Scientist: How does a nanobody grip a site made of greasy helix side chains, exposed strand backbone and proline-rich loops? The target is a cupin type-2 domain-containing protein from Actinomycetes.

Target sequence: MSHFFTTPGAEDREFVLGQELRVKILTTGAETEGRHDLVDASQPAGSMTPLHLHTRYEERLWVLSGSVTVWAGSEEASLKSGDFATVPLHVPHAIKAGADGARLLNITSPAGFAELIARAATPARLADASTELDFERFLAVCTELGDVVLGPPGSTPADLDENGQLRTPPAPPAG

Starting nanobody, numbered sequentially along its chain: EVQLVESGGGLVQAGGSLRLSCVASGIPLSGMQIAWYRQPPGNERDWVATIQVAENKEADSVKGRFTVSRDNAKNTLYLQMNSLEPEDTATYYCWDLWPVIWGQGTLVTVSS

Folding the sequences together gives this model.
Amino acid sequence: MSHFFTTPGAEDREFVLGQELRVKILTTGAETEGRHDLVDASQPAGSMTPLHLHTRYEERLWVLSGSVTVWAGSEEASLKSGDFATVPLHVPHAIKAGADGARLLNITSPAGFAELIARAATPARLADASTELDFERFLAVCTELGDVVLGPPGSTPADLDENGQLRTPPAPPAG
Amino acid sequence: EVQLVESGGGLVQAGGSLRLSCVASGIPLSGMQIAWYRQPPGNERDWVATIQVAENKEADSVKGRFTVSRDNAKNTLYLQMNSLEPEDTATYYCWDLWPVIWGQGTLVTVSS
Repeated sequence: MSHFFTTPGAEDREFVLGQELRVKILTTGAETEGRHDLVDASQPAGSMTPLHLHTRYEERLWVLSGSVTVWAGSEEASLKSGDFATVPLHVPHAIKAGADGARLLNITSPAGFAELIARAATPARLADASTELDFERFLAVCTELGDVVLGPPGSTPADLDENGQLRTPPAPPAG
Repeated sequence: EVQLVESGGGLVQAGGSLRLSCVASGIPLSGMQIAWYRQPPGNERDWVATIQVAENKEADSVKGRFTVSRDNAKNTLYLQMNSLEPEDTATYYCWDLWPVIWGQGTLVTVSS
């Protein structure tokens, strides 16, 4: 029986999405012939994903350390180290790290999220405290992968009307 | 700096038509999710229509009368409003979902 190894610390597999998420890609979709991908994701304290859904891949979250609140459809759950959640296709969801941040193992099947990160995020070796999300690239790649952004960070599924549109869109952040 | 600027509002008779424009600067509209919202006098903002890469959606109250479209070469979103009713009187805003950006609004008044 042979074993496959992925070396830890492969710097070409570490990325940041602005200041909100640091990702190490553990297994790519190419390596699994599209069956799944696997990423190690760190959210800083209090950071929150946009409200979004996936149309092509299911998302599974295993909390490795810290805590998150997950809103998914009509459900809300607090997850701590060792806790696990599945977000099915077409379910609007958002994930917010607790006061100590969170580190998550993110598994998608079929593969998708690692490709979004690789194409739209900033390689960690190029990132600094001023790194910003490239919204145009991020949203374009989301569209190609069937990912739908429904609201900015701070929005939850309860904020959507029956048409999947924000009932009361947030005001711009103060400058 | 990203900005959205609406234009094309004005006074129109019931049954008439009007075309609103939303010009974006500092960010390309291609691939973006932009929506039209309206705020009737003394009321909260209501969703009107959203343009996405894959499909457009319109609110039930305006479906068949309003059409949203984009011209990527001009970086402009349009709202074509036909068969206008006095209930369509509102300030119309274009809005970018993320990053969150509002336009200044353009007033549409539909007289009976």

Colleague: It has to cover nonpolar surface while giving buried polar groups hydrogen-bond partners. All the structures here are models, so every effect on binding is computed rather than measured.

Scientist: The first candidate swaps the binder's Val53 to Thr in CDR2 and Trp98 to Leu in CDR3. What happens?

Colleague: It scores above the start and becomes the parent sequence. Trp98 spreads over the target's Pro50, Leu133, Phe135, Phe138, Pro152 and Pro153, whereas Leu keeps Phe135 and Pro152 and adds Leu139. Thr53 only grazes target Thr143, which Val packs against, and binder Trp95 gains Pro152. A smaller hydrophobe may seat the loop better, though neither swap is isolated.

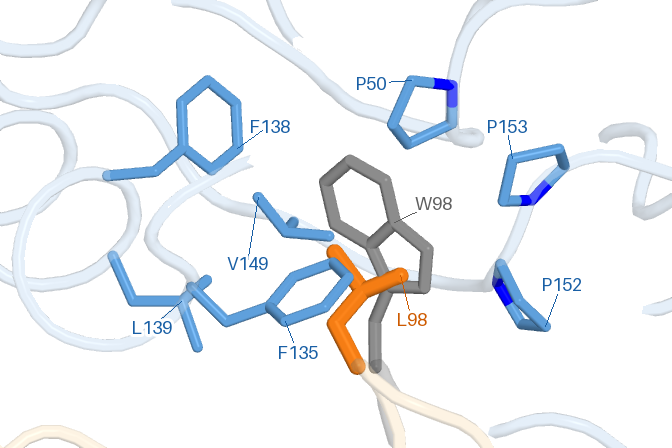
Trp98 to Leu near target Phe135, Leu139 and Pro152, with the old side chain gray, the new one orange and target residues blue. In every panel, a dashed line is a polar contact in that particular model; the text counts only contacts that most of the models share.

Scientist: What about Pro28 to Leu in CDR1, with Leu98 to Gly?

Colleague: The modelled interface deteriorates sharply, leaving no reliable pose. In the parent, Pro28 rests on target Glu136 and Leu98 covers Phe135, Leu139 and Pro152. Glycine has no side chain to cover that patch and loosens the loop, a plausible cause.

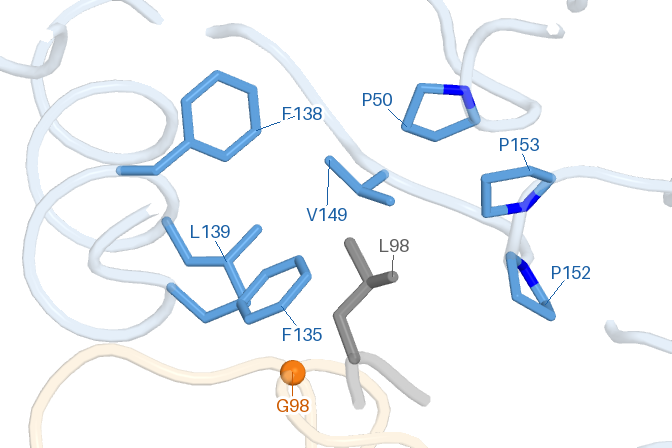
Leu98 to Gly beside target Phe135, Leu139 and Pro152.

Scientist: And Leu98 to Glu with its CDR3 neighbor Pro99 to Leu?

Colleague: That scores far below the parent, and the binder cannot be placed with confidence. Both original residues touch target Phe135. Burying a carboxylate there is probably costly, and losing proline may relax the loop's shape.

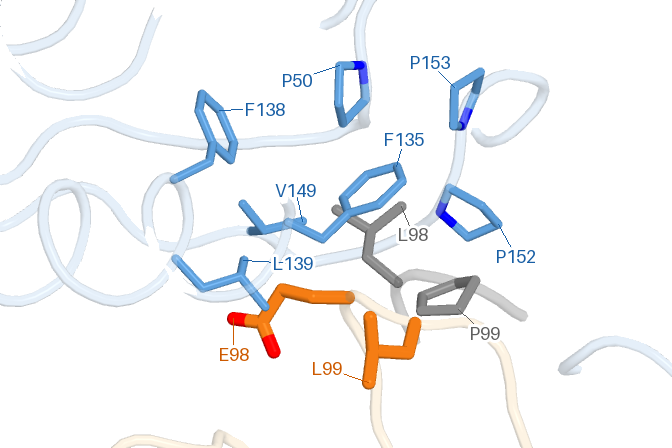
Leu98 to Glu and Pro99 to Leu near target Phe135 and Phe138.

Scientist: Suppose CDR2 takes Thr50 to Val and Thr53 to Gly, while CDR3 takes Leu97 to Trp.

Colleague: Predicted affinity falls steeply, with no trustworthy pose. Valine lacks the hydroxyl that binder Thr50 uses to bond to target Gln165. Trp may crowd the stretch from Val149 to Gly151 where Leu97 lies, while Thr53 has little contact to lose.

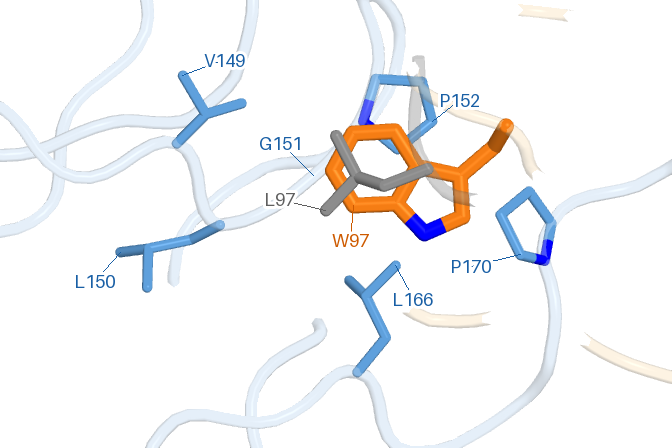
Leu97 to Trp alongside target Val149, Leu150 and Gly151.

Scientist: How do Trp95 to Phe and Val100 to Leu, both in CDR3, fare?

Colleague: The candidate is expected to be a weaker binder. Phe95 keeps the target's Leu166 and Pro169 but loses Pro152. Leu100 adds Pro170 to its Pro152 contact, and binder Thr53 settles against Thr143. Tryptophan's wider ring may bridge these target loops better.

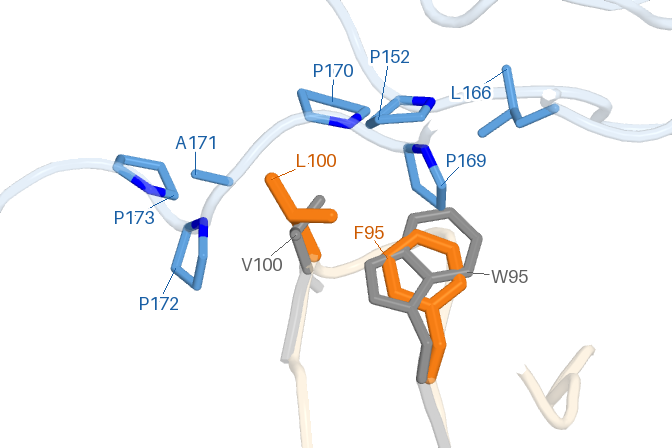
Trp95 to Phe and Val100 to Leu among target Pro152, Leu166, Pro169 and Pro170.

Scientist: What comes of Leu98 to Asp with Pro99 to Ile?

Colleague: It scores far below the parent, without a dependable pose. As with Glu, a charge replaces the leucine facing target Phe135 and Leu139. The proline against Phe135 disappears again too, so the two effects cannot be separated.

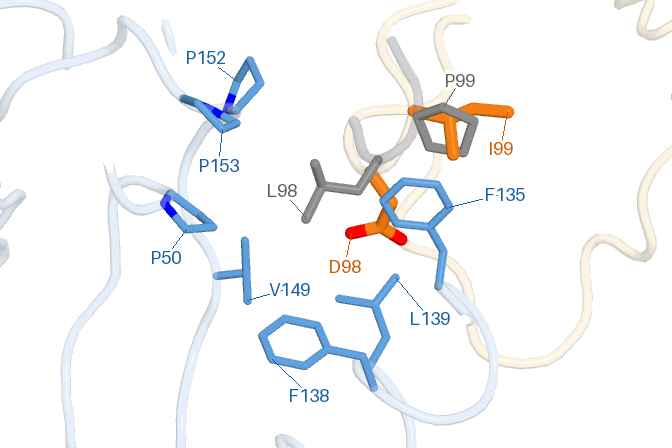
Leu98 to Asp and Pro99 to Ile, laid onto the parent's pose near target Phe135 and Leu139.

Scientist: And Trp95 to Asp with Leu97 to Gln?

Colleague: The modelled interface deteriorates badly, and no convincing arrangement emerges. Trp95 normally covers target Pro152, Leu166 and Pro169, and Leu97 follows Val149 to Gly151. Polar replacements presumably give up water without recovering that packing.

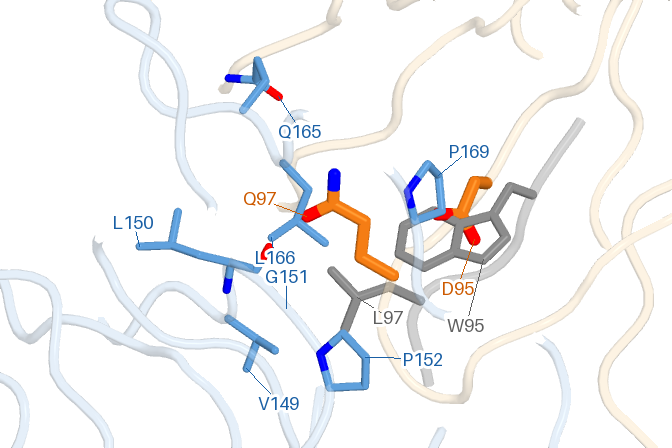
Trp95 to Asp and Leu97 to Gln near target Val149, Pro152, Leu166 and Pro169.

Scientist: What about Gln33 to Ile in CDR1 and Ala54 to Asp in CDR2?

Colleague: Predicted affinity rises, and both swaps enter the parent sequence. Ile33 trades glutamine's hydrogen bond to the backbone of target Val149 for packing against that residue. Asp54 brushes Thr143, where Ala has no lasting contact, and binder Leu97 gains Pro152. Nonpolar contact with Val149 may be worth more than the lost bond.

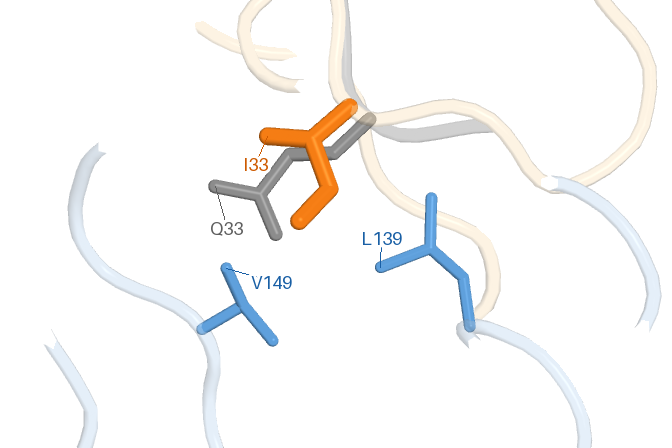
Gln33 to Ile beside target Leu139 and Val149.

Scientist: Take Leu98 to Phe, Pro99 to Thr and Val100 to Ile together.

Colleague: That scores far below the new parent. Leu98 now sits against target Phe135 and Phe138; Phe adds Leu139, and Ile100 adds Pro170. However, Thr99 leaves Phe135, binder Met32 leaves Glu136, and framework Trp47 loses its hydrogen bond to Gln165. Despite some new CDR1 and CDR2 contacts, the altered loop may seat the binder less well.

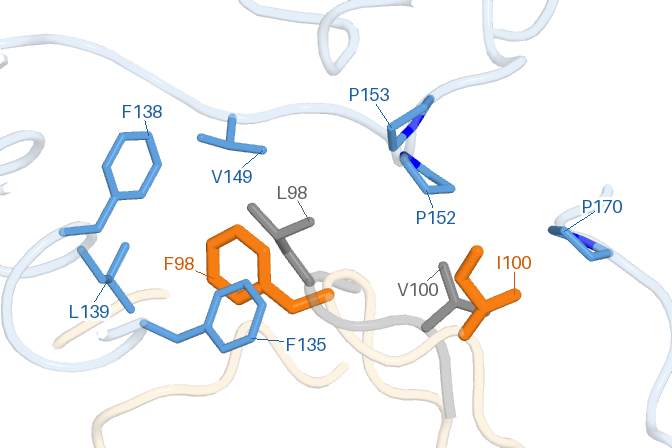
Leu98 to Phe and Val100 to Ile near target Phe135, Phe138, Pro152 and Pro170.

Scientist: How about Gln52 to Ala in CDR2, with Pro99 to Gln?

Colleague: It is expected to be a much weaker binder. Neither residue at 52 holds a steady contact, and Gln99 still touches target Phe135. Binder Leu98 loses Phe138 and Met32 loses Glu136, while other contacts form. These shifts hardly explain so large a drop, though proline's rigidity may matter.

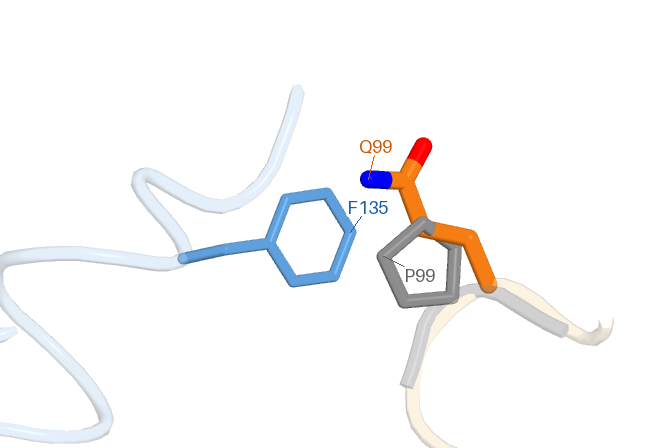
Pro99 to Gln next to target Phe135.

Scientist: And Gly31 to Asn and Ile33 to Asn in CDR1, plus Lys57 to Tyr in CDR2?

Colleague: Predicted affinity falls a long way. Asn31 meets target Ala140, where Gly only skims Leu139. Asn33 replaces packing on Val149 with a backbone hydrogen bond, and position 57 remains marginal. Binder Met32 loses Glu136, and Trp47 its bond to Gln165. The result fits a preference for nonpolar contact at 33, without isolating it.

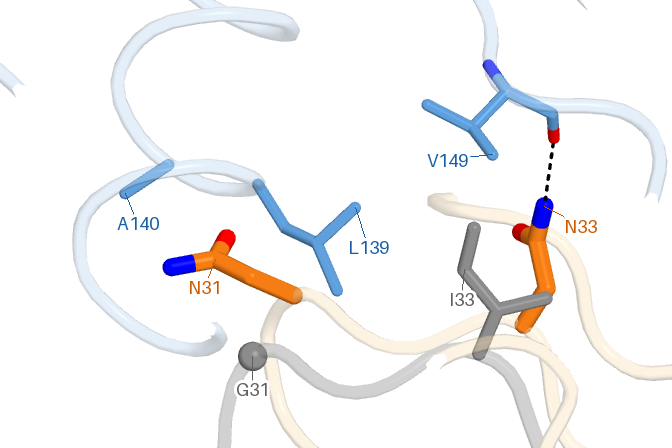
Gly31 to Asn and Ile33 to Asn near target Leu139, Ala140 and Val149.

Scientist: What do Lys57 to Arg and Leu98 to Asn do?

Colleague: The modelled interface deteriorates greatly. Arg57, like Lys, hardly reaches the target. Asn98 keeps Phe135 but loses Phe138, and binder Pro99 slips off Phe135. The Met32 contact with Glu136 and the Trp47 bond also go, despite gains at Leu139 and Val149. Even an uncharged polar group seems poorly suited to this aromatic patch.

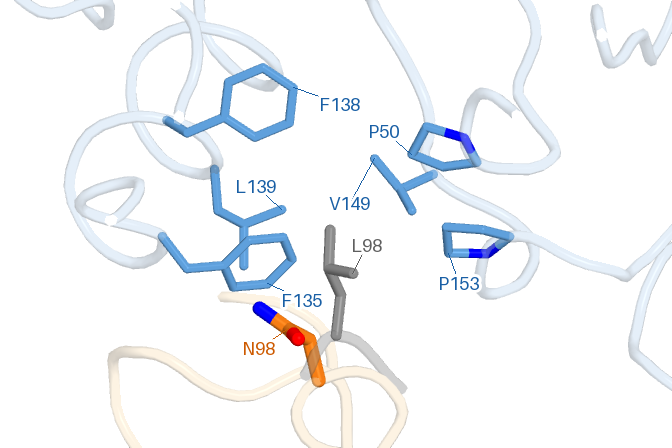
Leu98 to Asn facing target Phe135 and Phe138.

Scientist: What about Gln52 to Arg and Thr53 to Glu in CDR2?

Colleague: This candidate scores above the parent and replaces it. Arg52 hydrogen-bonds to the backbone of target Val149, whereas Gln makes no stable contact. Neither Thr nor Glu at 53 engages steadily, and binder Trp47 loses its bond to Gln165. Arginine's long reach is the likelier benefit, supplying a backbone partner that Ile33 cannot.

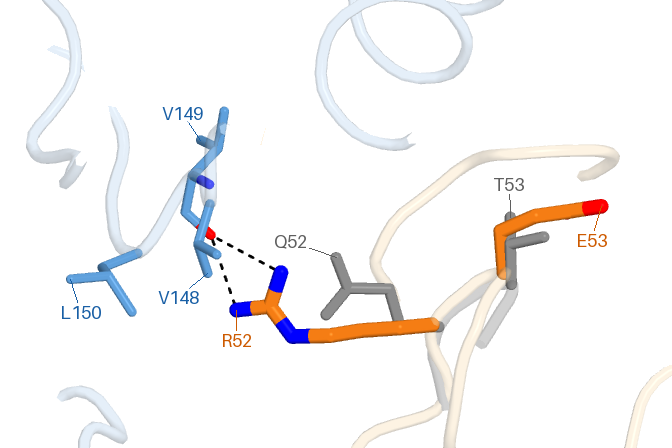
Gln52 to Arg and Thr53 to Glu near target Val148, Val149 and Leu150.

Scientist: Now Asp54 to Asn, Leu97 to Gln and Leu98 to Trp?

Colleague: Predicted affinity falls heavily, and the pose becomes uncertain. Asp54 has no steady partner in this parent, but Leu97 lines target Leu150 to Pro152, and Leu98 meets Phe135 and Phe138. The starting design accommodates Trp98, so suspicion leans toward polar Gln97, seen earlier in another candidate without a reliable pose.

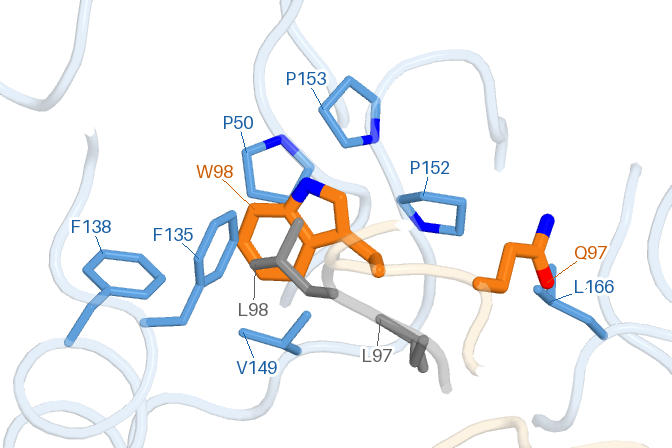
Leu97 to Gln and Leu98 to Trp near target Phe135, Phe138 and Pro152.

Scientist: And Pro28 to Lys, Asp54 to Glu and Pro99 to Gly?

Colleague: A much weaker binder is expected. The longer Glu54 gains packing and a hydrogen bond with target Thr143, while position 28 still just skirts Glu136. But Gly99 loses Phe135, binder Met32 loses Phe135 and Glu136, and Leu98 exchanges Phe138 for Leu139. A looser CDR3 may outweigh the new bond.

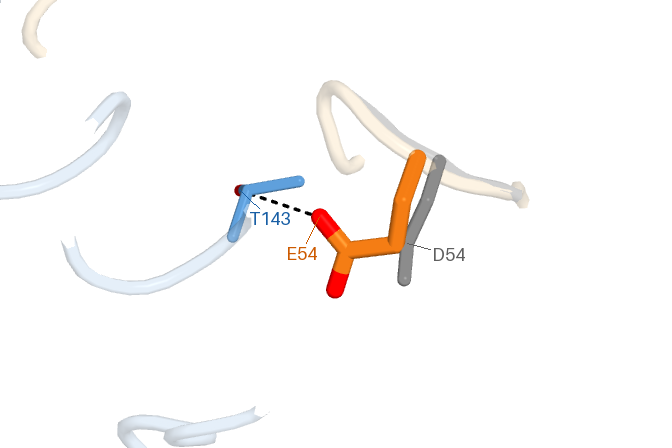
Asp54 to Glu beside target Thr143.

Scientist: What happens with Gly31 to Asn, Glu53 to Ile and Val100 to Asn?

Colleague: The modelled interface improves, and all three swaps are kept. Unlike Gly, Asn31 hydrogen-bonds to the backbone of target Glu136 and packs against Glu136 and Ala140. Ile53 covers Ala140 and Thr143, which Glu leaves free, and Asn100 keeps Pro152 while adding Pro170. Binder Met32 gains Leu139, Leu98 gains target Pro50, and Trp47 recovers its bond to Gln165. Fuller coverage of the helix probably helps, but Asn31 also appears in a much lower-scoring candidate, so it cannot take the credit alone.

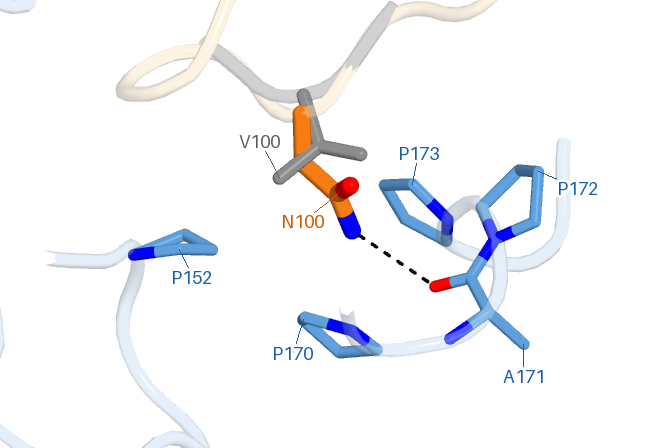
Val100 to Asn near target Pro152 and Pro170.

Scientist: Which design comes out best overall?

Colleague: That one, which scores far above the start and has a confidently predicted interface. It carries Asn31, Ile33, Arg52, Ile53, Asp54, Leu98 and Asn100.

Final sequence: EVQLVESGGGLVQAGGSLRLSCVASGIPLSNMIIAWYRQPPGNERDWVATIRIDENKEADSVKGRFTVSRDNAKNTLYLQMNSLEPEDTATYYCWDLLPNIWGQGTLVTVSS

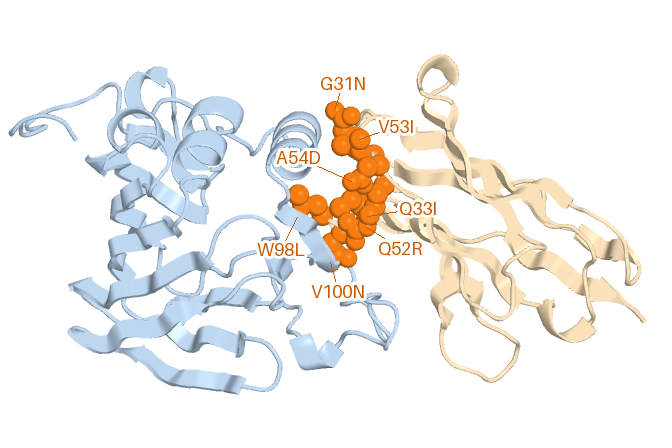
The final complex, with the target pale blue, the binder pale orange and side chains that differ from the start as orange spheres.

Scientist: So what does this target want from a binder?

Colleague: The predictions favor a hydrophobic CDR3 core: broad Trp95 against target Leu166 and the nearby prolines, Leu97 along Leu150 to Pro152, and Leu98 with rigid Pro99 at the patch around Phe135. They favor nonpolar Ile33 on Val149 and Ile53 against the helix, with hydrogen-bond donors Asn31 and Arg52 reaching target backbone. Binder Tyr37 bonds to the Leu166 backbone, Trp47 and Thr50 bond to Gln165, and Trp102 covers Pro169 and Pro172. Position 100 tolerates a polar side chain.

They disfavor polar or charged residues at 95, 97 and 98, glycine at 98, and replacing Pro99, although these swaps always come with others. Added contacts alone do not promise higher predicted affinity, especially when the hold on Phe135 and Phe138 slips.